The binder covered a mostly helical surface of the bacterial ribonuclease VapC, where aromatic and aliphatic side chains lay among glutamates and arginines, with neighbouring loops completing the site. The structures and binding effects described here were predicted by a model, and experiments might show otherwise.

Target sequence: MSRYVVDASVAIKWFIPEVHSEAALRLCRSQIRLHVPAFVTLELGNVIVKKIRRGELTLAEGETIRGELKQLPLQQHADARLFPAAYQFAVDTQRSLYDCLYLALAAAIDGILVTADRKFYAAVAKGVYGRRVLWVEDLPPTA

Starting minibinder of 65 residues: DLETFLAAYRRAKGPQTRIRAFKVYLDFLKSGGSFSLEEALEQVLYDAAQNPGLDAADEAERRRR

Predicted structure:
Amino acid sequence: MSRYVVDASVAIKWFIPEVHSEAALRLCRSQIRLHVPAFVTLELGNVIVKKIRRGELTLAEGETIRGELKQLPLQQHADARLFPAAYQFAVDTQRSLYDCLYLALAAAIDGILVTADRKFYAAVAKGVYGRRVLWVEDLPPTA
Amino acid sequence: DLETFLAAYRRAKGPQTRIRAFKVYLDFLKSGGSFSLEEALEQVLYDAAQNPGLDAADEAERRRR
């Protein structure tokens, strides 16, 4: 059974219909266990705030999404245990430490990070960590 | 299951209805399938059809930004 890590680019698409939302929703199945660093809560909160500021979400929509985020059946992992690997990955990939928390979690659980962030994916997919990252539209149609 | 949920998700006419459908689906997964997903999702879509202005009001607010 595959272990998947999701990042904020995927999780936000569960609530906000955008390009790739249906692909992201295919992760929400009873046979798939989803993993996130605890940091994801702050990152998703920041995405919601930015979308409200830009007029892409109403205040009411943001409040609804924030409430539903607390109820997601996600396996959370402490950021502190991920930091040493995340730091090294950020150095190696020239991506932010915060993005690399997700990659570090994927490595720690012998899993795969599913992402809808094209720039992050492109930076990582062809390098030494490429087996740890999957583009959201490339999920196998199993289930 | 997932395909049942995605069918309802596609039929939803706005973001509030999609969020409600997704919440029903998450509750279904959390409960281990203790209720009929199809019936619950049809209720979400029926309720949305009885209050079609809900998503329109949110869309109008979004445009003002």

Each candidate carried one mutation and was compared with the reference, the best design up to that point. Residues belong to the binder unless marked as the target's.

## F22R

F22, in helix 2, lay against target W14, F15, L25 and C28. The binder bearing F22R was predicted to underperform the reference by a wide margin. No reliable binding arrangement emerged, probably because a charged side chain was poorly suited to this hydrophobic patch.

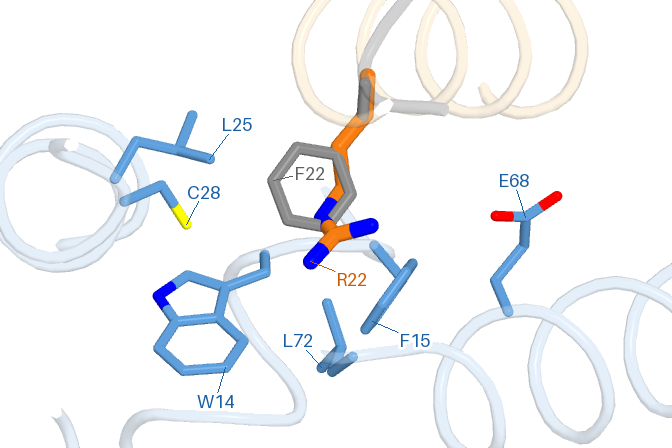
F22R near target W14, F15, L25 and C28, with the old side chain gray, the new one orange and target residues blue. These views use one predicted model apiece and draw its polar contacts as dashes; the description keeps to bonds found in a majority of the models.

## K23R

The adjacent K23 touched target E68. Replacing it with arginine was predicted to give a better binder, and K23R was carried forward. R23 formed a salt bridge with target E68 and reached target Q71, suggesting that its broad guanidinium group engaged this polar edge better. Elsewhere, E3 gained a salt bridge with target R26, and L26 met target P73.

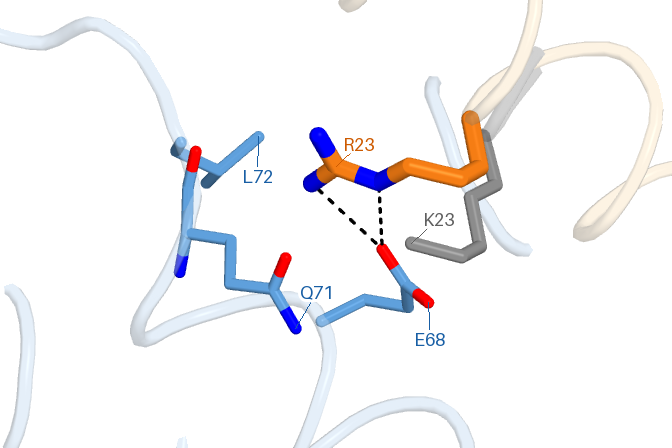
K23R beside target E68, Q71 and L72.

## R18A

R18, in helix 2, rested on target P17. The computed affinity of the R18A variant came out behind that of the reference. Alanine still touched the proline and Y9 gained contacts, but R62 lost its salt bridge with target E61. The long arginine may have helped to seat the binder.

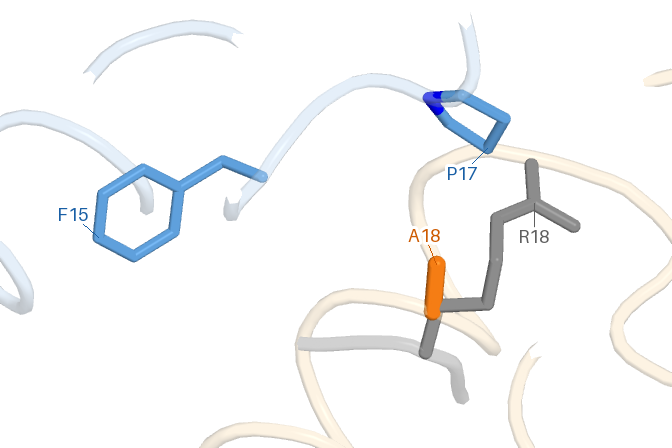
R18A beside target F15 and P17.

## R62I

In helix 4, R62 contacted target T58 and formed a salt bridge with target E61. With R62I in place, the binder was predicted to underperform the reference. Isoleucine made no lasting contact, and the lost charge pair was the likely cost.

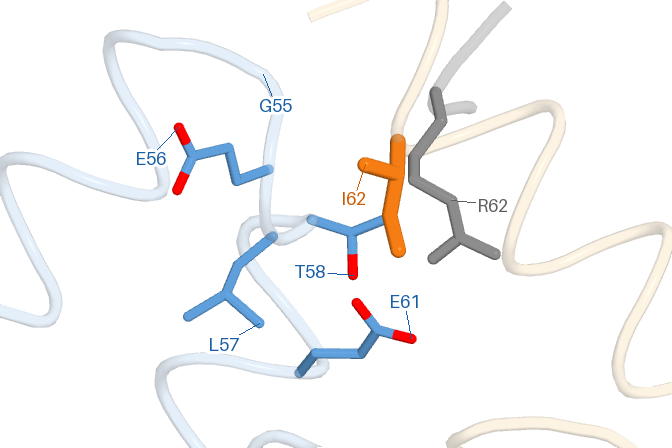
R62I near target E56, T58 and E61.

## R10I

R10, in helix 1, formed a salt bridge with target E22 while lying near the like charge of target R26. The candidate bearing R10I fell far below the reference in predicted binding. It could not be placed confidently on the target, which suggested that the attraction had mattered more than the nearby repulsion.

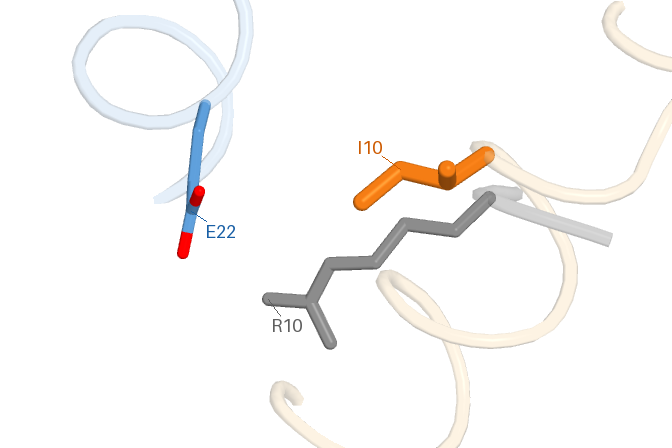
R10I beside target E22.

## R18I

R18I put a branched hydrophobic residue where arginine had met target P17. The reference was predicted to remain much the better binder. The modelled complex was uncertain and offered no contacts to explain this. Together with R18A, the result suggested a need for arginine's length or charge.

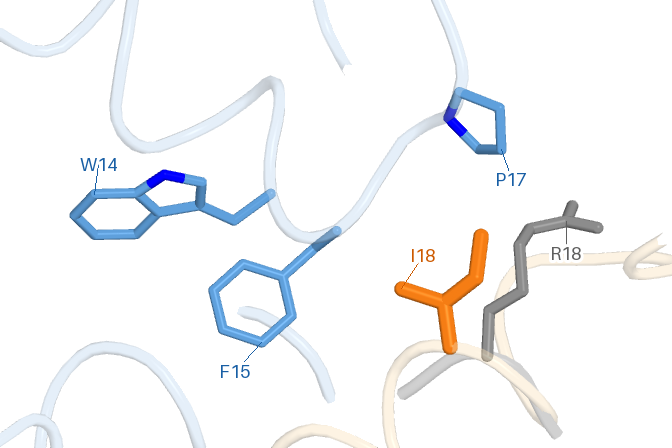
R18I near target W14, F15 and P17.

## Q16R

Q16, in helix 2, only grazed target A60, E61 and T64. The predicted affinity of the Q16R variant trailed that of the reference. Arginine merely brushed target A60, and L26 lost contact with target P73. The bulkier group apparently found no useful partner, despite the nearby glutamate.

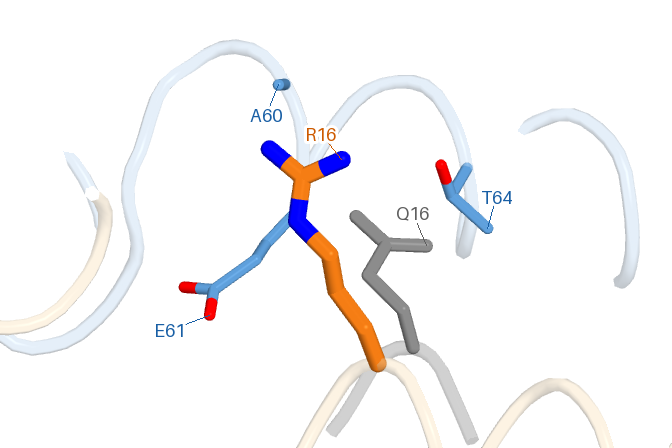
Q16R near target A60, E61 and T64.

## P15L

P15, early in helix 2, lay against target E61. With P15L in place, the binder outperformed the reference in the predictions, and the mutation was retained alongside K23R. Leucine touched the same residue, so the contacts did not explain the gain, although a larger nonpolar side chain may have filled the space better.

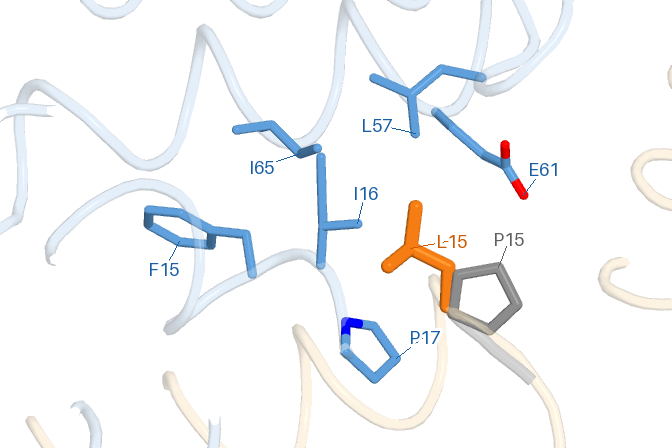
P15L among target P17, L57, E61 and I65.

## F22W

F22W enlarged the ring that sat against target W14, F15, L25 and C28. The resulting binder was predicted to fall far short of the reference. Tryptophan kept these partners and added target L72, but I19 lost target I65 and R23 lost a hydrogen bond to the backbone of target Q71. The larger ring may have displaced helix 2.

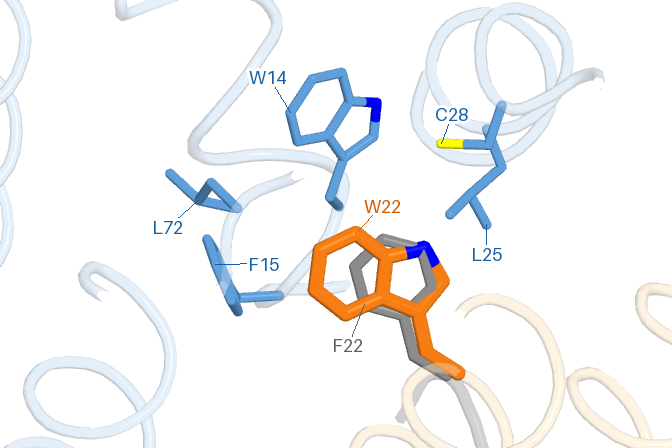
F22W among target W14, F15, L25, C28 and L72.

## F5L

F5, in helix 1, rested against target L25. Changing it to leucine left the reference as the better predicted binder. L5 scarcely reached target L25, and neighbouring contacts shifted, with E3 losing its salt bridge to target R26. The smaller side chain probably supported helix 1 less well.

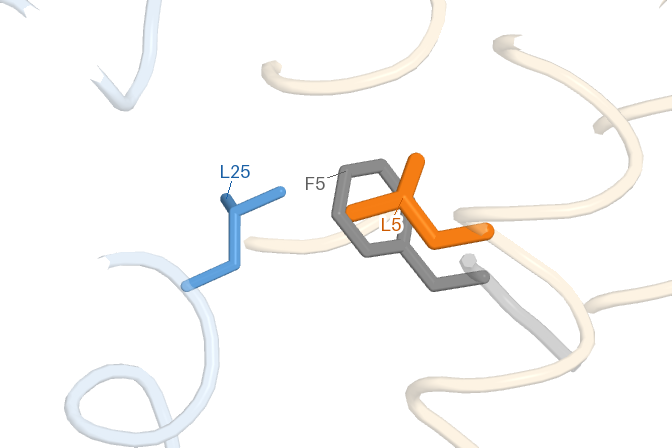
F5L beside target L25.

## Y9W

One turn further along, Y9 also touched target L25. The computed affinity of the Y9W variant came out ahead, making it the new reference. Tryptophan spanned target P17, S21, E22 and L25, while L6 gained contact with target R26. Wider coverage by the indole ring plausibly accounted for the improvement.

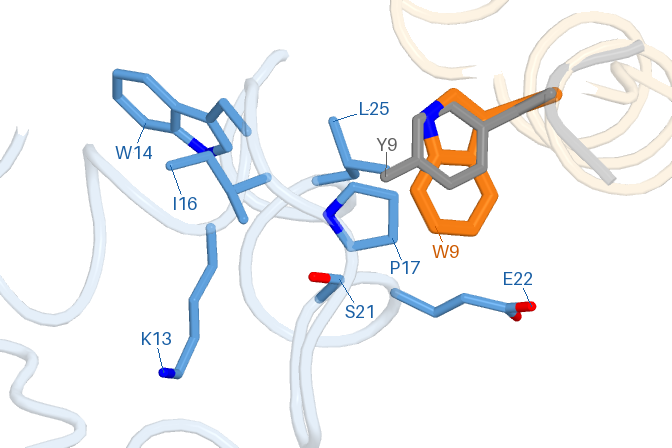
Y9W among target P17, S21, E22 and L25.

## F5M

F5M exchanged the phenyl ring on target L25 for a flexible side chain. With this mutation, the binder was predicted to underperform the reference. Methionine kept that contact, but W9, F22 and L29 each lost a target partner. As with leucine, hydrophobicity alone seemed unable to replace the rigid ring.

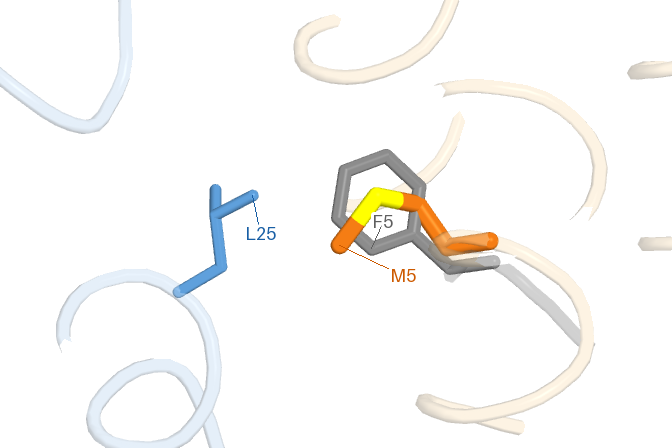
F5M beside target L25.

## L29P

L29, late in helix 2, leaned on target R29. The binder bearing L29P was predicted to perform far worse than the reference. Proline made no persistent contact, and W9, R23 and L26 lost contacts too, although L15 gained one. Lacking a backbone amide hydrogen, proline probably distorted the helix.

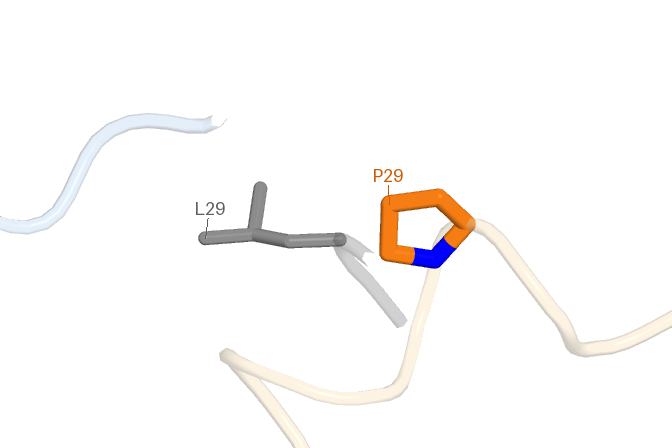
L29P, with the old binder laid onto the new pose and no target residue close enough to draw.

## L15K

L15 lay against target P17 and E61. When it was changed to lysine, the reference remained the better predicted binder. K15 kept both partners, reached target L57 and formed a salt bridge with target E61, while F22 lost target L72. The new pairing may not have repaid the cost of partly burying a charge.

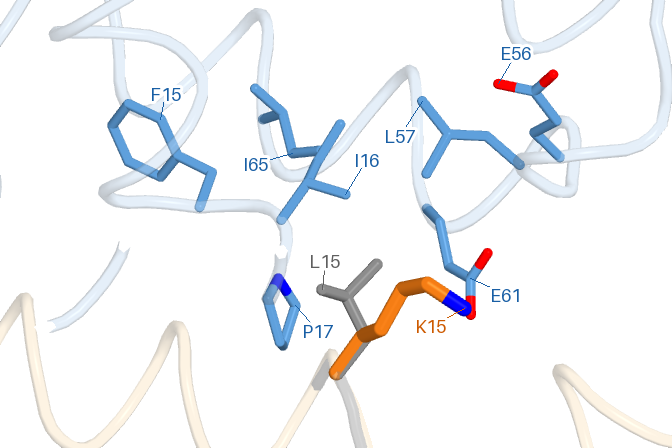
L15K among target P17, L57 and E61.

## E61Y

The binder's own E61, in helix 4, touched target T58. The predicted affinity of the E61Y variant came out about even with the reference, which was kept. Tyrosine met the same threonine, suggesting that this contact depended little on charge or aromaticity.

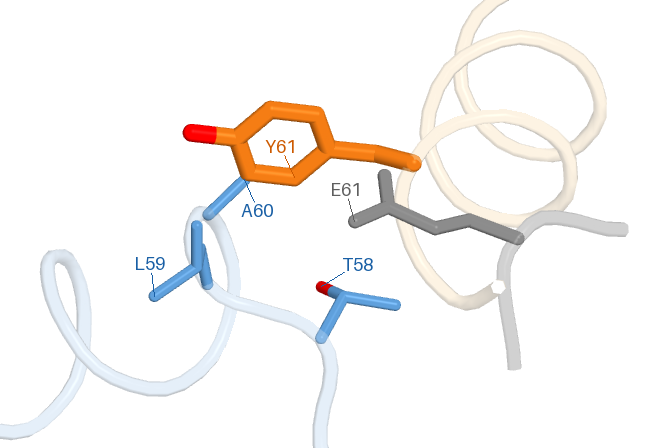
E61Y near target T58, L59 and A60, with the old binder laid onto the new pose.

## L26I

L26, in helix 2, contacted target P73. With L26I in place, the binder roughly matched the reference in predicted binding, and the mutation was not retained. Isoleucine kept target P73 and added target C28, while K30 hydrogen-bonded to the backbone of target Q71. Either aliphatic isomer seemed adequate, and the extra contacts brought no evident benefit.

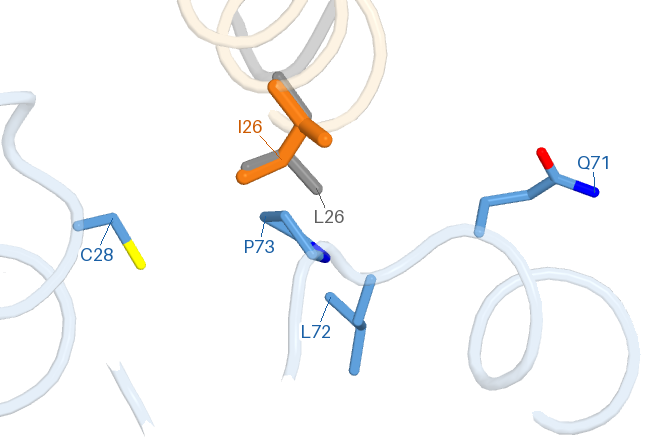
L26I near target C28, Q71, L72 and P73.

## Q16K

In the current reference, Q16 touched target T64 and hydrogen-bonded to it. Substituting lysine was predicted to give a comparable binder, so glutamine stayed. K16 only skimmed target A60 and T64, but I19 gained target F15 and R62 gained target E56, perhaps offsetting the lost bond.

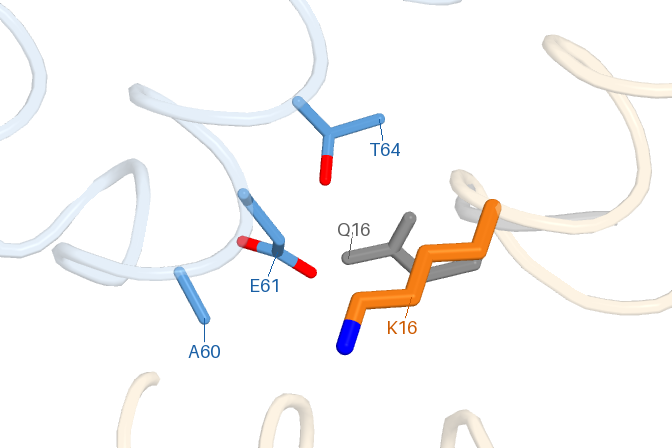
Q16K near target A60, E61 and T64.

## F22W alongside W9

F22W was next made in the reference containing Y9W, where F22 touched target W14, F15, L25, C28 and L72. The variant's computed affinity came out far behind. Tryptophan kept all those partners, and only the contact between L29 and target R29 disappeared. That hardly explained so large a loss, but both F22W results were consistent with crowding.

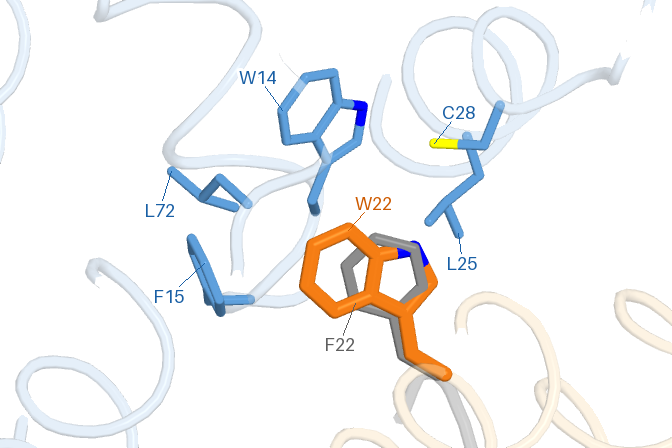
F22W among target W14, F15, L25, C28 and L72.

## D58A

D58, in helix 4, touched target T58 and the similarly charged target E61. With D58A in place, the binder was predicted to perform much like the reference, which stayed unchanged. Alanine kept only target E61, while L15 gained target I16 and I65. Relief of repulsion may have been balanced by lost local packing.

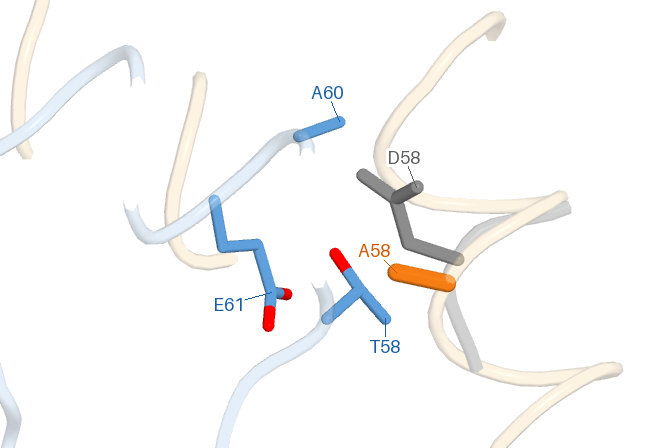
D58A near target T58, A60 and E61.

## The resulting interface

The best design combined K23R, P15L and Y9W, and was predicted to bind far better than the starting design.

Its sequence was: DLETFLAAWRRAKGLQTRIRAFRVYLDFLKSGGSFSLEEALEQVLYDAAQNPGLDAADEAERRRR

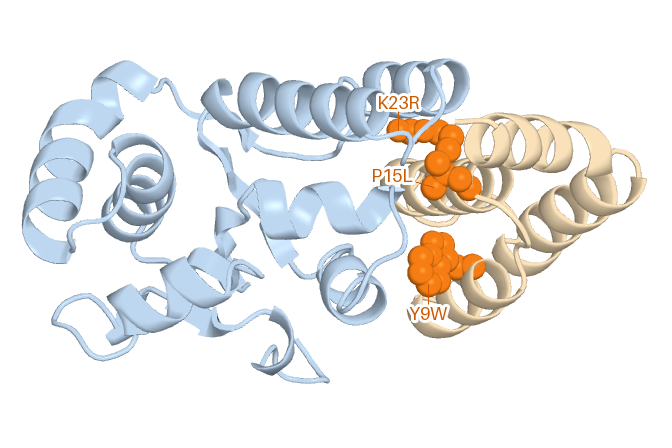
The final complex, with the target pale blue, the binder pale orange and side chains that differ from the start as orange spheres.

The predictions favored a closely fitted hydrophobic centre: phenylalanine at position 22 against target W14, F15, L25, C28 and L72, phenylalanine at 5 on target L25, tryptophan at 9 reaching from target P17 to L25, and leucine at 15 beside target P17 and E61. Around this centre they favored arginines at 10, 23 and 62, paired with target E22, E68 and E61 respectively, and another at 18 over target P17.

The changes tried at binder positions 26, 58 and 61 were tolerated, and position 16 accepted lysine in place of glutamine, although arginine fared worse in an earlier reference. The predictions argued against charge or extra bulk at 22, aliphatic replacements at 5, lysine at 15, nonpolar replacements for the interface arginines, and proline at 29. Additional contacts alone were no assurance of better predicted binding, particularly when existing ones were lost elsewhere.